# Side-chain changes in a minibinder against a YCII-related domain-containing protein

The starting design is an 87-residue minibinder that sits against its target, a YCII-related domain-containing protein, mainly through a strand and a helix.

Target sequence: MQFLILGKDGKDEKAAERRLAVREQHLKLGDEMEESGERWYGCVMLDEDGKMVGSMAVMDFPSVRELNTWLEKEPYVVGKVWETVEVFKCNVKRPWKFNRPQSFFEEREKFLKK

Starting binder sequence: GKVVKEYIYKFDGTTITVKIFDDGMVKVIVDSPKAYTTYIFRKEGNENAVEDLEEYLESRNIFDEQRLVSKIEELGFELIEMRIDDR

Predicted starting complex, target first:
Amino acid sequence: MQFLILGKDGKDEKAAERRLAVREQHLKLGDEMEESGERWYGCVMLDEDGKMVGSMAVMDFPSVRELNTWLEKEPYVVGKVWETVEVFKCNVKRPWKFNRPQSFFEEREKFLKK
Amino acid sequence: GKVVKEYIYKFDGTTITVKIFDDGMVKVIVDSPKAYTTYIFRKEGNENAVEDLEEYLESRNIFDEQRLVSKIEELGFELIEMRIDDR
């Protein structure tokens, strides 16, 4: 199942500091999940001055349990960078444009047979 | 849709509210010291999903958010939207 994830940063004076404090861990997890096929795309959201104010990701999870397992360890959730997280089930067009390893499809087959 | 049944469970400073709508939508609200979380589910393909969910909710005390939302999905509901507001 594909999900659109919108994380909105807090608007307090320390919000940018919280993002900086965990950014390396966030990028590392994102790269790992992209390599494993769960994270398809993402970007940082900017305000009119070019300041980072949030994040967007397109993610693929087999169930709500795996989605929540990710959110429990996501550095921008754990580190309170995202004050609000919104999740929308979506159908991503042209999914063949996103590279996913064979192991992703094999693991998904095992899950769907449960 | 209109709320036709509502279940409220309280434990350890957390309140879980489950609202069942007449169109087969289900809203779960988890109000905790750490966050305010909402889930919206839609019935998919199981004609007995609502009745099965009602029986589950009426037969037990609910104190585990992840177990609850996983059970709702198992019973034939699909997550369509989720929101977390951090405290």

The binder's fifth strand pairs with the target strand running from Glu83 to Lys89, through backbone hydrogen bonds made by binder Ile80, Met82, Ile84 and Asp86. Alongside it, the binder's second helix and its Tyr39 meet target Ser63, Val64, Arg65 and Asn68, at the start of a helix. All structures and binding effects here are computed predictions, not experimental findings.

Every mutation is made in the binder, and each mutant is built on and compared with the working design, the best sequence up to that point.

## Valine 26 to isoleucine and methionine 82 to leucine

Val26, in the third strand, has no steady contact with the target. Met82 rests against target Leu71 and Val87. Introduced together, these mutations give a predicted affinity that is severely compromised. The mutant has no reliably modelled position on the target and is set aside. Branched leucine may fit poorly where flexible methionine lies, though either mutation could be responsible.

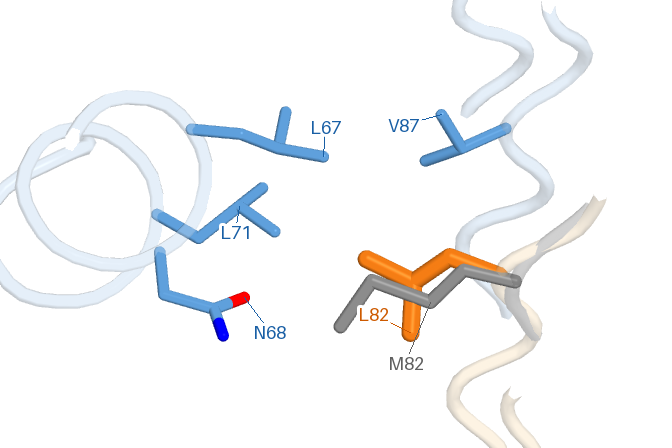
Methionine 82 to leucine, overlaid on the earlier pose, with the old side chain gray, the new one orange and target residues, including Leu71 and Val87, blue. These views use one predicted model apiece and draw its polar contacts as dashes; the text counts only contacts that most of the models share.

## Arginine 67 to glutamate and isoleucine 84 to tyrosine

Arg67, in the second helix, makes no lasting target contact, while Ile84 touches target Val85. The double substitution greatly enhances predicted affinity, and both mutations enter the working design. Tyr84 keeps the backbone bond and packing with target Val85 and also reaches target Val77; Glu67 has no steady partner. The ring may cover more hydrophobic surface, or the charge reversal may act indirectly, and this mutant cannot separate the two.

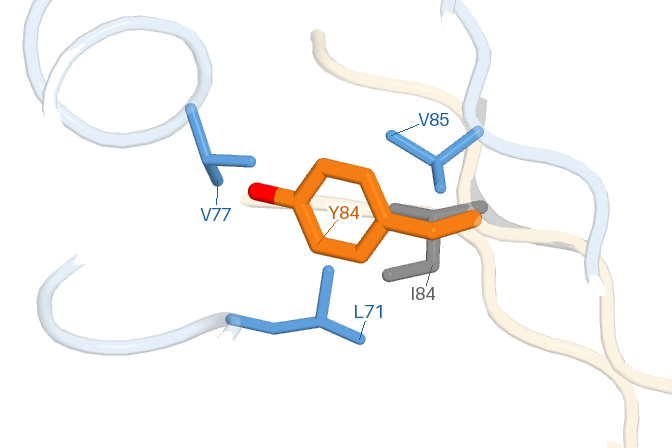
Isoleucine 84 to tyrosine beside target Leu71, Val77 and Val85.

## Aspartate 85 to proline

Asp85, in the pairing strand, hydrogen-bonds to target Thr84. Against the working design, proline likely loses on binding by a wide margin. No dependable complex emerges. Proline lacks an amide hydrogen and restricts the backbone, so it probably distorts the strand between neighbours that both bond to the target.

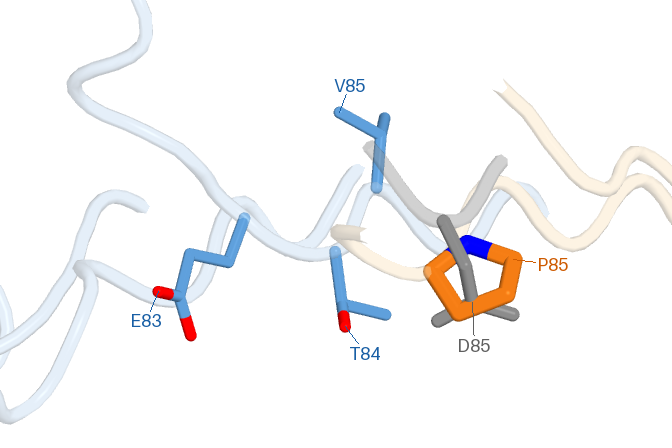
Aspartate 85 to proline, overlaid on the earlier pose near target Glu83, Thr84 and Val85.

## Tyrosine 39 to phenylalanine and aspartate 85 to asparagine

Tyr39, in the fourth strand, touches target Val64 and hydrogen-bonds to target Asn68, while Asp85 bonds to target Thr84. With both mutations, modelled affinity is badly compromised, and the binder's placement becomes uncertain. Phenylalanine lacks the hydroxyl needed for the bond to target Asn68, a plausible cause, although asparagine may also contribute.

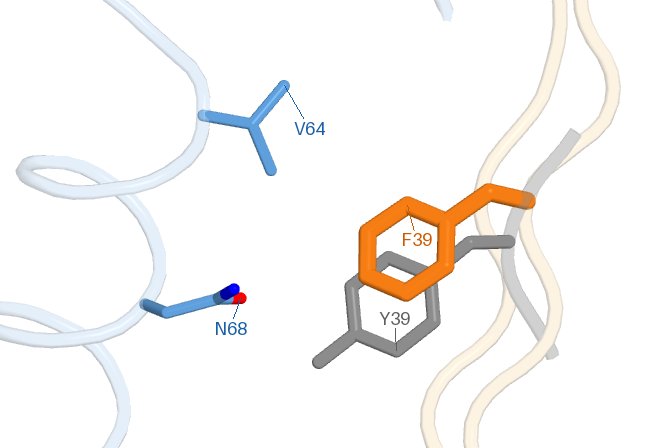
Tyrosine 39 to phenylalanine beside target Val64 and Asn68.

## Glutamine 66 to tyrosine and methionine 82 to tyrosine

Gln66, in the second helix, lies against target Asn68 and hydrogen-bonds to it; Met82 contacts target Leu71 and Val87. These substitutions sharply reduce predicted affinity. No convincing bound arrangement remains. Rigid rings may crowd places that suit slender side chains, at either position or both.

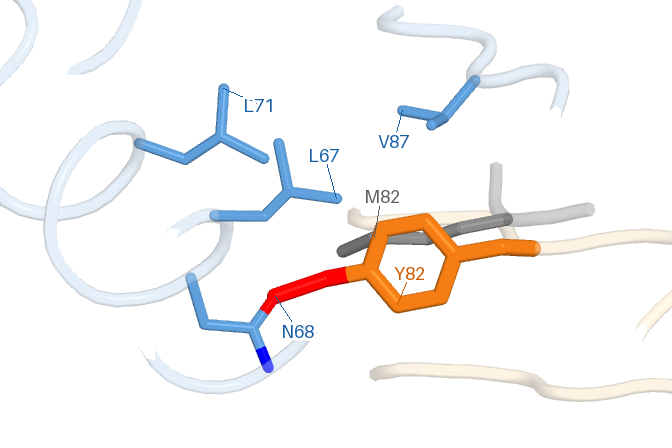
Methionine 82 to tyrosine among target Leu67, Asn68, Leu71 and Val87.

## Methionine 82 to isoleucine and aspartate 85 to asparagine

Both positions lie in the pairing strand, Met82 against target Leu71 and Val87, and Asp85 against target Thr84. Compared with the working design, this mutant is expected to lose heavily on binding. It cannot be placed with confidence. Isoleucine branches next to the backbone and may lack methionine's reach, but its effect is entangled with that of asparagine.

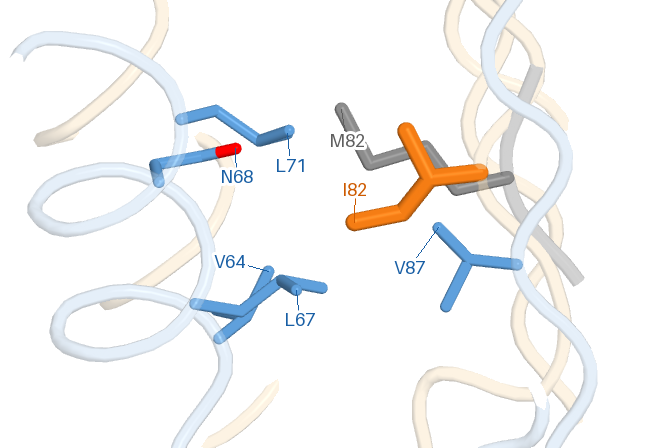
Methionine 82 to isoleucine, overlaid on the earlier pose near target Leu67, Leu71 and Val87.

## Glutamate 73 to arginine and tyrosine 84 to isoleucine

Glu73, in the second helix, sits against target Ser63 and Val64 and hydrogen-bonds to the latter's backbone. Tyr84 covers target Val77 and Val85. Together the mutations give a computed affinity that is greatly diminished, with no well-defined complex. A carboxylate suits the exposed backbone amides at the start of a helix, so arginine may be a poor replacement, though removing the ring could matter too.

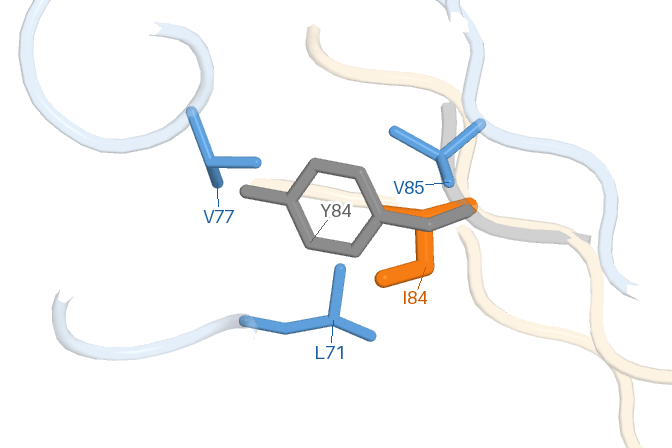
Tyrosine 84 to isoleucine, overlaid on the earlier pose near target Leu71, Val77 and Val85.

## Arginine 87 to tyrosine

Arg87, the binder's last residue, hydrogen-bonds through its backbone to target Lys80. The substitution strongly reduces predicted affinity and leaves the binding geometry unresolved. The contacts do not explain this, since tyrosine could offer the same backbone bond.

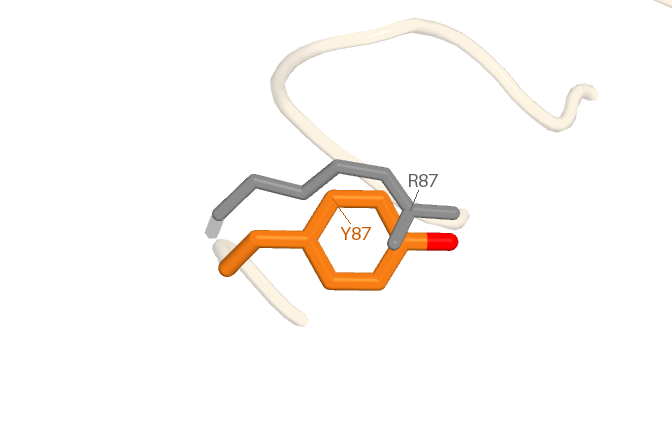
Arginine 87 to tyrosine, overlaid on the earlier pose, with no target residue near enough to draw.

## Arginine 83 to valine and aspartate 85 to tyrosine

Arg83 forms a salt bridge with target Glu86 and touches target Thr84, the hydrogen-bond partner of binder Asp85. Against the working design, the mutant likely ties on predicted binding, and it is not adopted. Val83 now leans on target Glu86, and Tyr85 on target Thr84. Both new residues suit a strand, and their packing may offset the lost polar bonds.

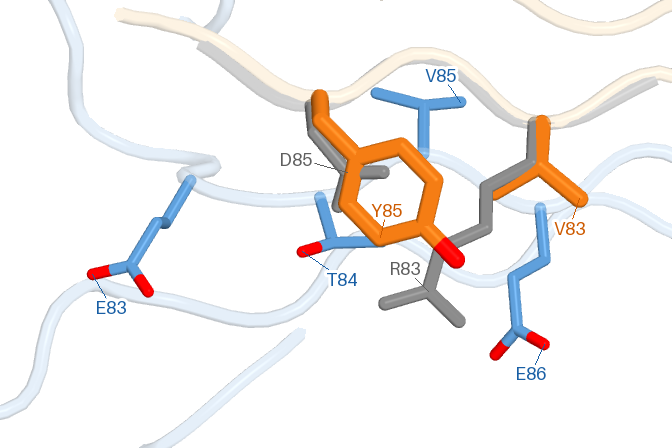
Arginine 83 to valine and aspartate 85 to tyrosine opposite target Glu83 through Glu86.

## Glutamine 66 to serine and glutamate 73 to histidine

These helix residues hydrogen-bond to the target, Gln66 to its Asn68 and Glu73 to the backbone of its Val64. Introduced into the binder, the pair gives a far lower predicted affinity. The mutant finds no trustworthy placement. Serine may be too short for glutamine's role, and histidine may substitute poorly for a carboxylate.

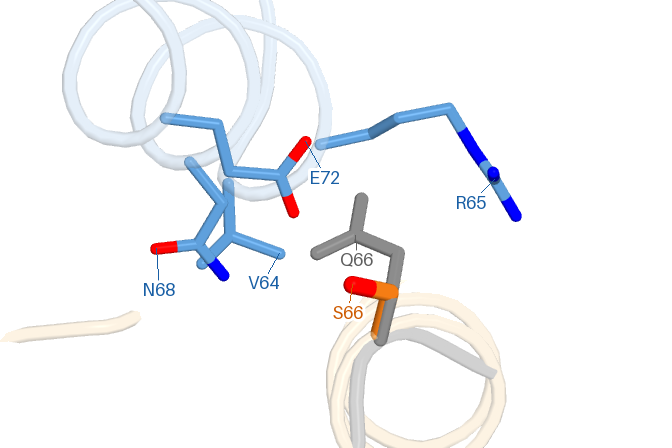
Glutamine 66 to serine, overlaid on the earlier pose near target Val64, Arg65 and Asn68.

## Serine 70 to glutamate

In the working design, Ser70 of the second helix only grazes target Val64 and Arg65. The substitution is essentially neutral with respect to predicted affinity, so serine stays. Glu70 lies along target Arg65 and forms a salt bridge with it. The attraction perhaps only repays the cost of stripping water from the charges and ordering flexible side chains.

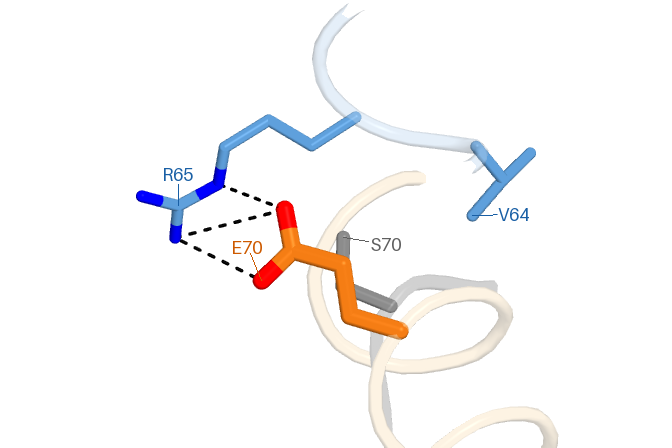
Serine 70 to glutamate beside target Val64 and Arg65.

## Glutamate 73 to threonine and aspartate 85 to threonine

Glu73 engages target Ser63 and Val64, and Asp85 bonds to target Thr84. Against the working design, the threonine pair is predicted to lose on binding. Thr73 merely brushes target Val64, and Thr85 scarcely reaches target Glu83 and Thr84. Both hydrogen bonds disappear, and new packing of binder Arg83 against target Glu86 apparently cannot compensate.

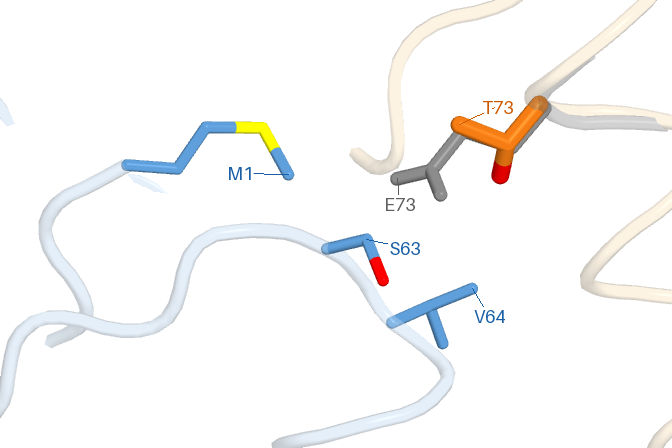
Glutamate 73 to threonine beside target Met1, Ser63 and Val64.

## Methionine 82 to tyrosine

Met82, which contacts target Leu71 and Val87, now changes alone. Tyrosine gives a modelled affinity that is severely compromised, and no credible complex results. This mutation is thus sufficient for a large loss without any change at binder Gln66, probably because the ring is too bulky for the space between the target's helix and strand.

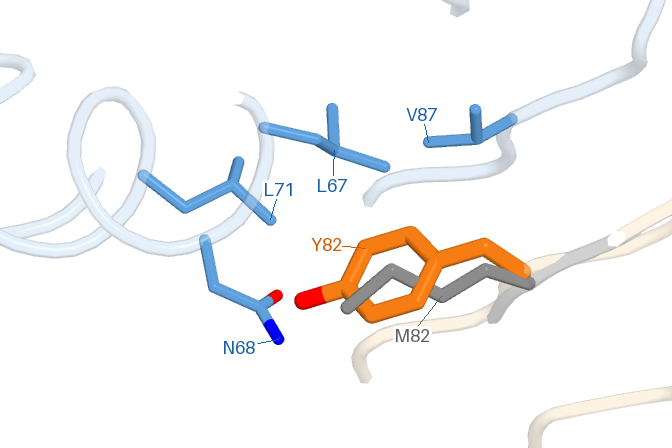
Methionine 82 to tyrosine, overlaid on the earlier pose among target Leu67, Asn68, Leu71 and Val87.

## Serine 70 to valine and tyrosine 84 to isoleucine

Ser70 skims target Val64 and Arg65, while Tyr84 rests on target Val77 and Val85. The double substitution enhances predicted affinity and becomes the working design. Val70 packs against target Arg65; Ile84 keeps its contacts with target Val85 but does not reach target Val77. Valine may suit the nonpolar stem of arginine, although its contribution is not isolated. Tyr84 is evidently dispensable in this setting.

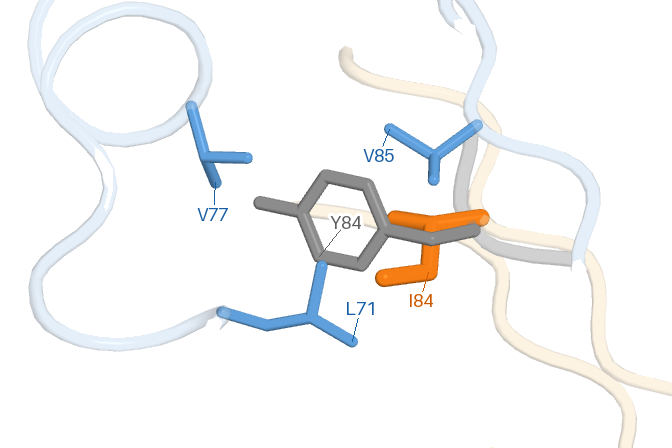
Tyrosine 84 to isoleucine beside target Leu71, Val77 and Val85.

## Aspartate 86 to tyrosine

Asp86, at the end of the pairing strand, forms a salt bridge with target Lys80 and both touches and pairs with target Glu83. Against the working design, tyrosine likely wins on predicted binding, and it is carried forward. Tyr86 keeps the backbone bond, gives up the salt bridge and settles on target Val77 and Val85, the patch once covered by binder Tyr84. Burying these valines appears to be worth more than the charge pair.

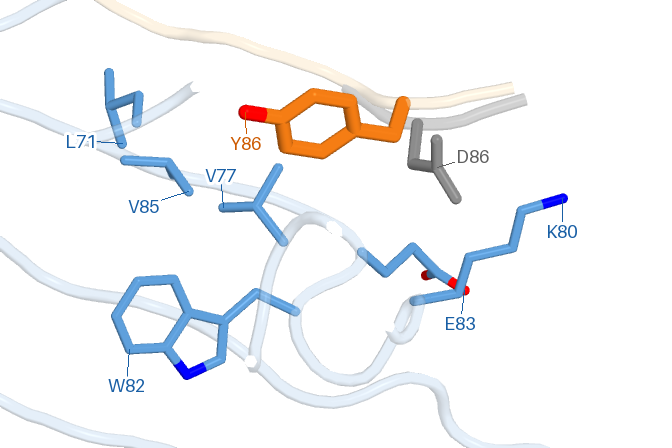
Aspartate 86 to tyrosine among target Val77, Lys80, Trp82, Glu83 and Val85.

## Glutamate 81 to leucine and isoleucine 84 to tryptophan

Glu81 lies against target Phe88, and Ile84 now contributes just its backbone bond to target Val85. Introduced together, the mutations compromise predicted affinity. Leu81 still meets target Phe88, and Trp84 adds contact with target Leu71. Elsewhere, binder Met82 and Arg83 gain packing with target Leu67 and Glu86, respectively, while binder Leu79 leaves target Phe3. The large indole may shift the strand unfavorably, though leucine could share the blame.

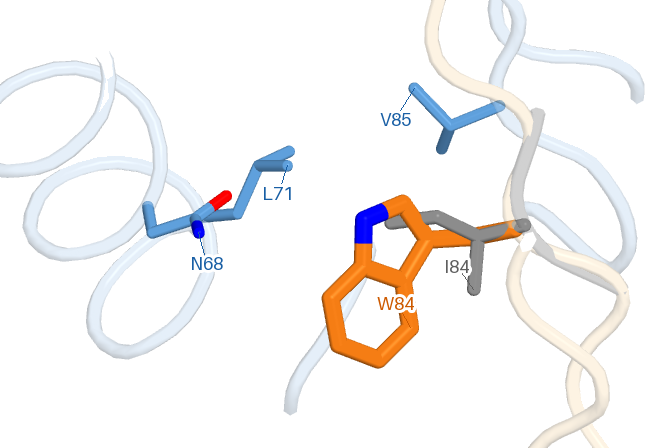
Isoleucine 84 to tryptophan beside target Asn68, Leu71 and Val85.

## Methionine 82 to glutamine

Met82 spans target Leu71 and Val87. The substitution is about neutral with respect to computed affinity, and methionine is retained. Gln82 keeps the packing and backbone bond with target Val87 and trades target Leu71 for a hydrogen bond to target Asn68, while binder Tyr39 loses touch with target Val64. Glutamine resembles methionine in length and flexibility, suggesting that shape matters more here than hydrophobicity.

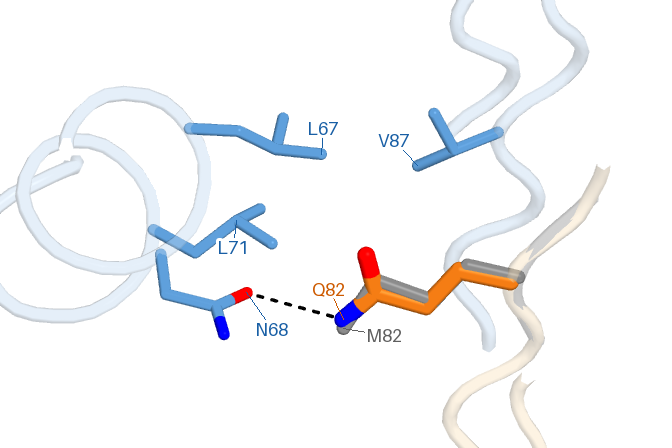
Methionine 82 to glutamine among target Leu67, Asn68, Leu71 and Val87.

## Valine 70 to glycine and glutamate 73 to arginine

Val70 contacts target Arg65, and Glu73 lies on target Ser63 and Val64, bonding to the latter's backbone. Against the working design, this mutant is expected to lose badly on binding. Gly70 has no steady contact, Arg73 touches only target Ser63, and binder Leu79 parts from target Phe3. Lost packing, a helix loosened by glycine and the missing carboxylate may all contribute.

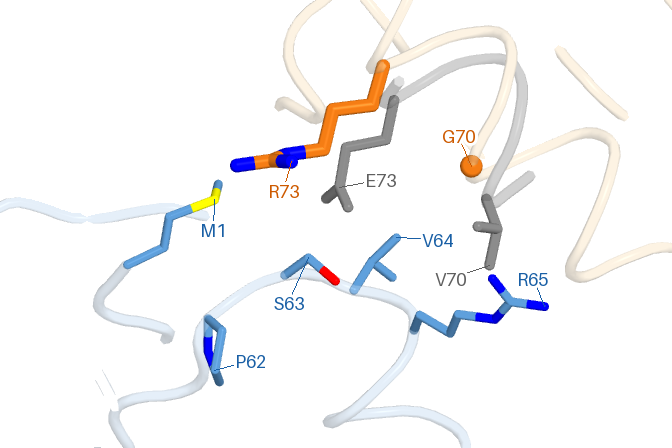
Valine 70 to glycine and glutamate 73 to arginine near target Ser63, Val64 and Arg65.

## The final design and what the target asks of a binder

The best design overall is the one produced by aspartate 86 to tyrosine. It also carries arginine 67 to glutamate and serine 70 to valine, with position 84 back at isoleucine. Its predicted binding is far better than that of the start, and its interface is modelled with confidence.

Final binder sequence: GKVVKEYIYKFDGTTITVKIFDDGMVKVIVDSPKAYTTYIFRKEGNENAVEDLEEYLESRNIFDEQELVVKIEELGFELIEMRIDYR

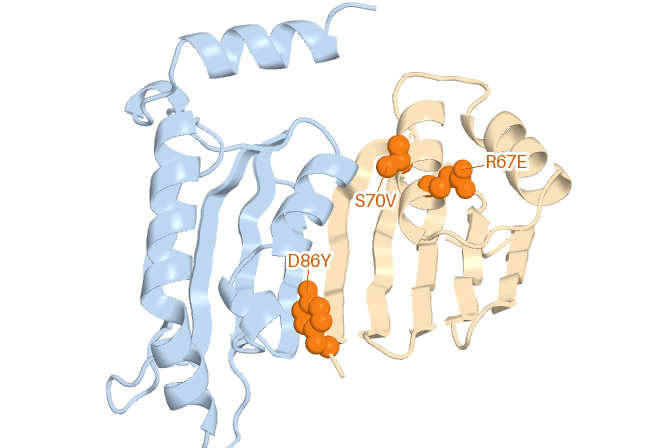
The whole final complex, with the target pale blue, the binder pale orange and the side chains that differ from the start as orange spheres.

The predictions favor a regular binder strand whose positions 80, 82, 84 and 86 pair with the target's backbone, supported by binder Glu78 against target Lys89 and binder Leu79 against target Phe3 and Val64. Position 82 does best with a long, flexible side chain, methionine or glutamine, and position 86 with tyrosine over target Val77 and Val85. Isoleucine suffices at 84, and positions 83 and 85 tolerate a joint exchange of polar bonds for packing.

Facing the target helix, the favored binder keeps Glu73 for the backbone of target Val64, Val69 for packing on that residue, and Tyr39 and Gln66 for hydrogen bonds to target Asn68. Binder Val70, against target Arg65, and binder Glu67 each accompany a predicted gain, though neither is shown to cause it. The evidence for positions 39, 66 and 73 likewise comes from paired mutations.

The predictions argue most directly against tyrosine at binder position 82 or 87 and proline at 85. More tentatively, they disfavor leucine or isoleucine at 82, tryptophan at 84, asparagine at 85, glycine at 70 and giving up the glutamate at 73.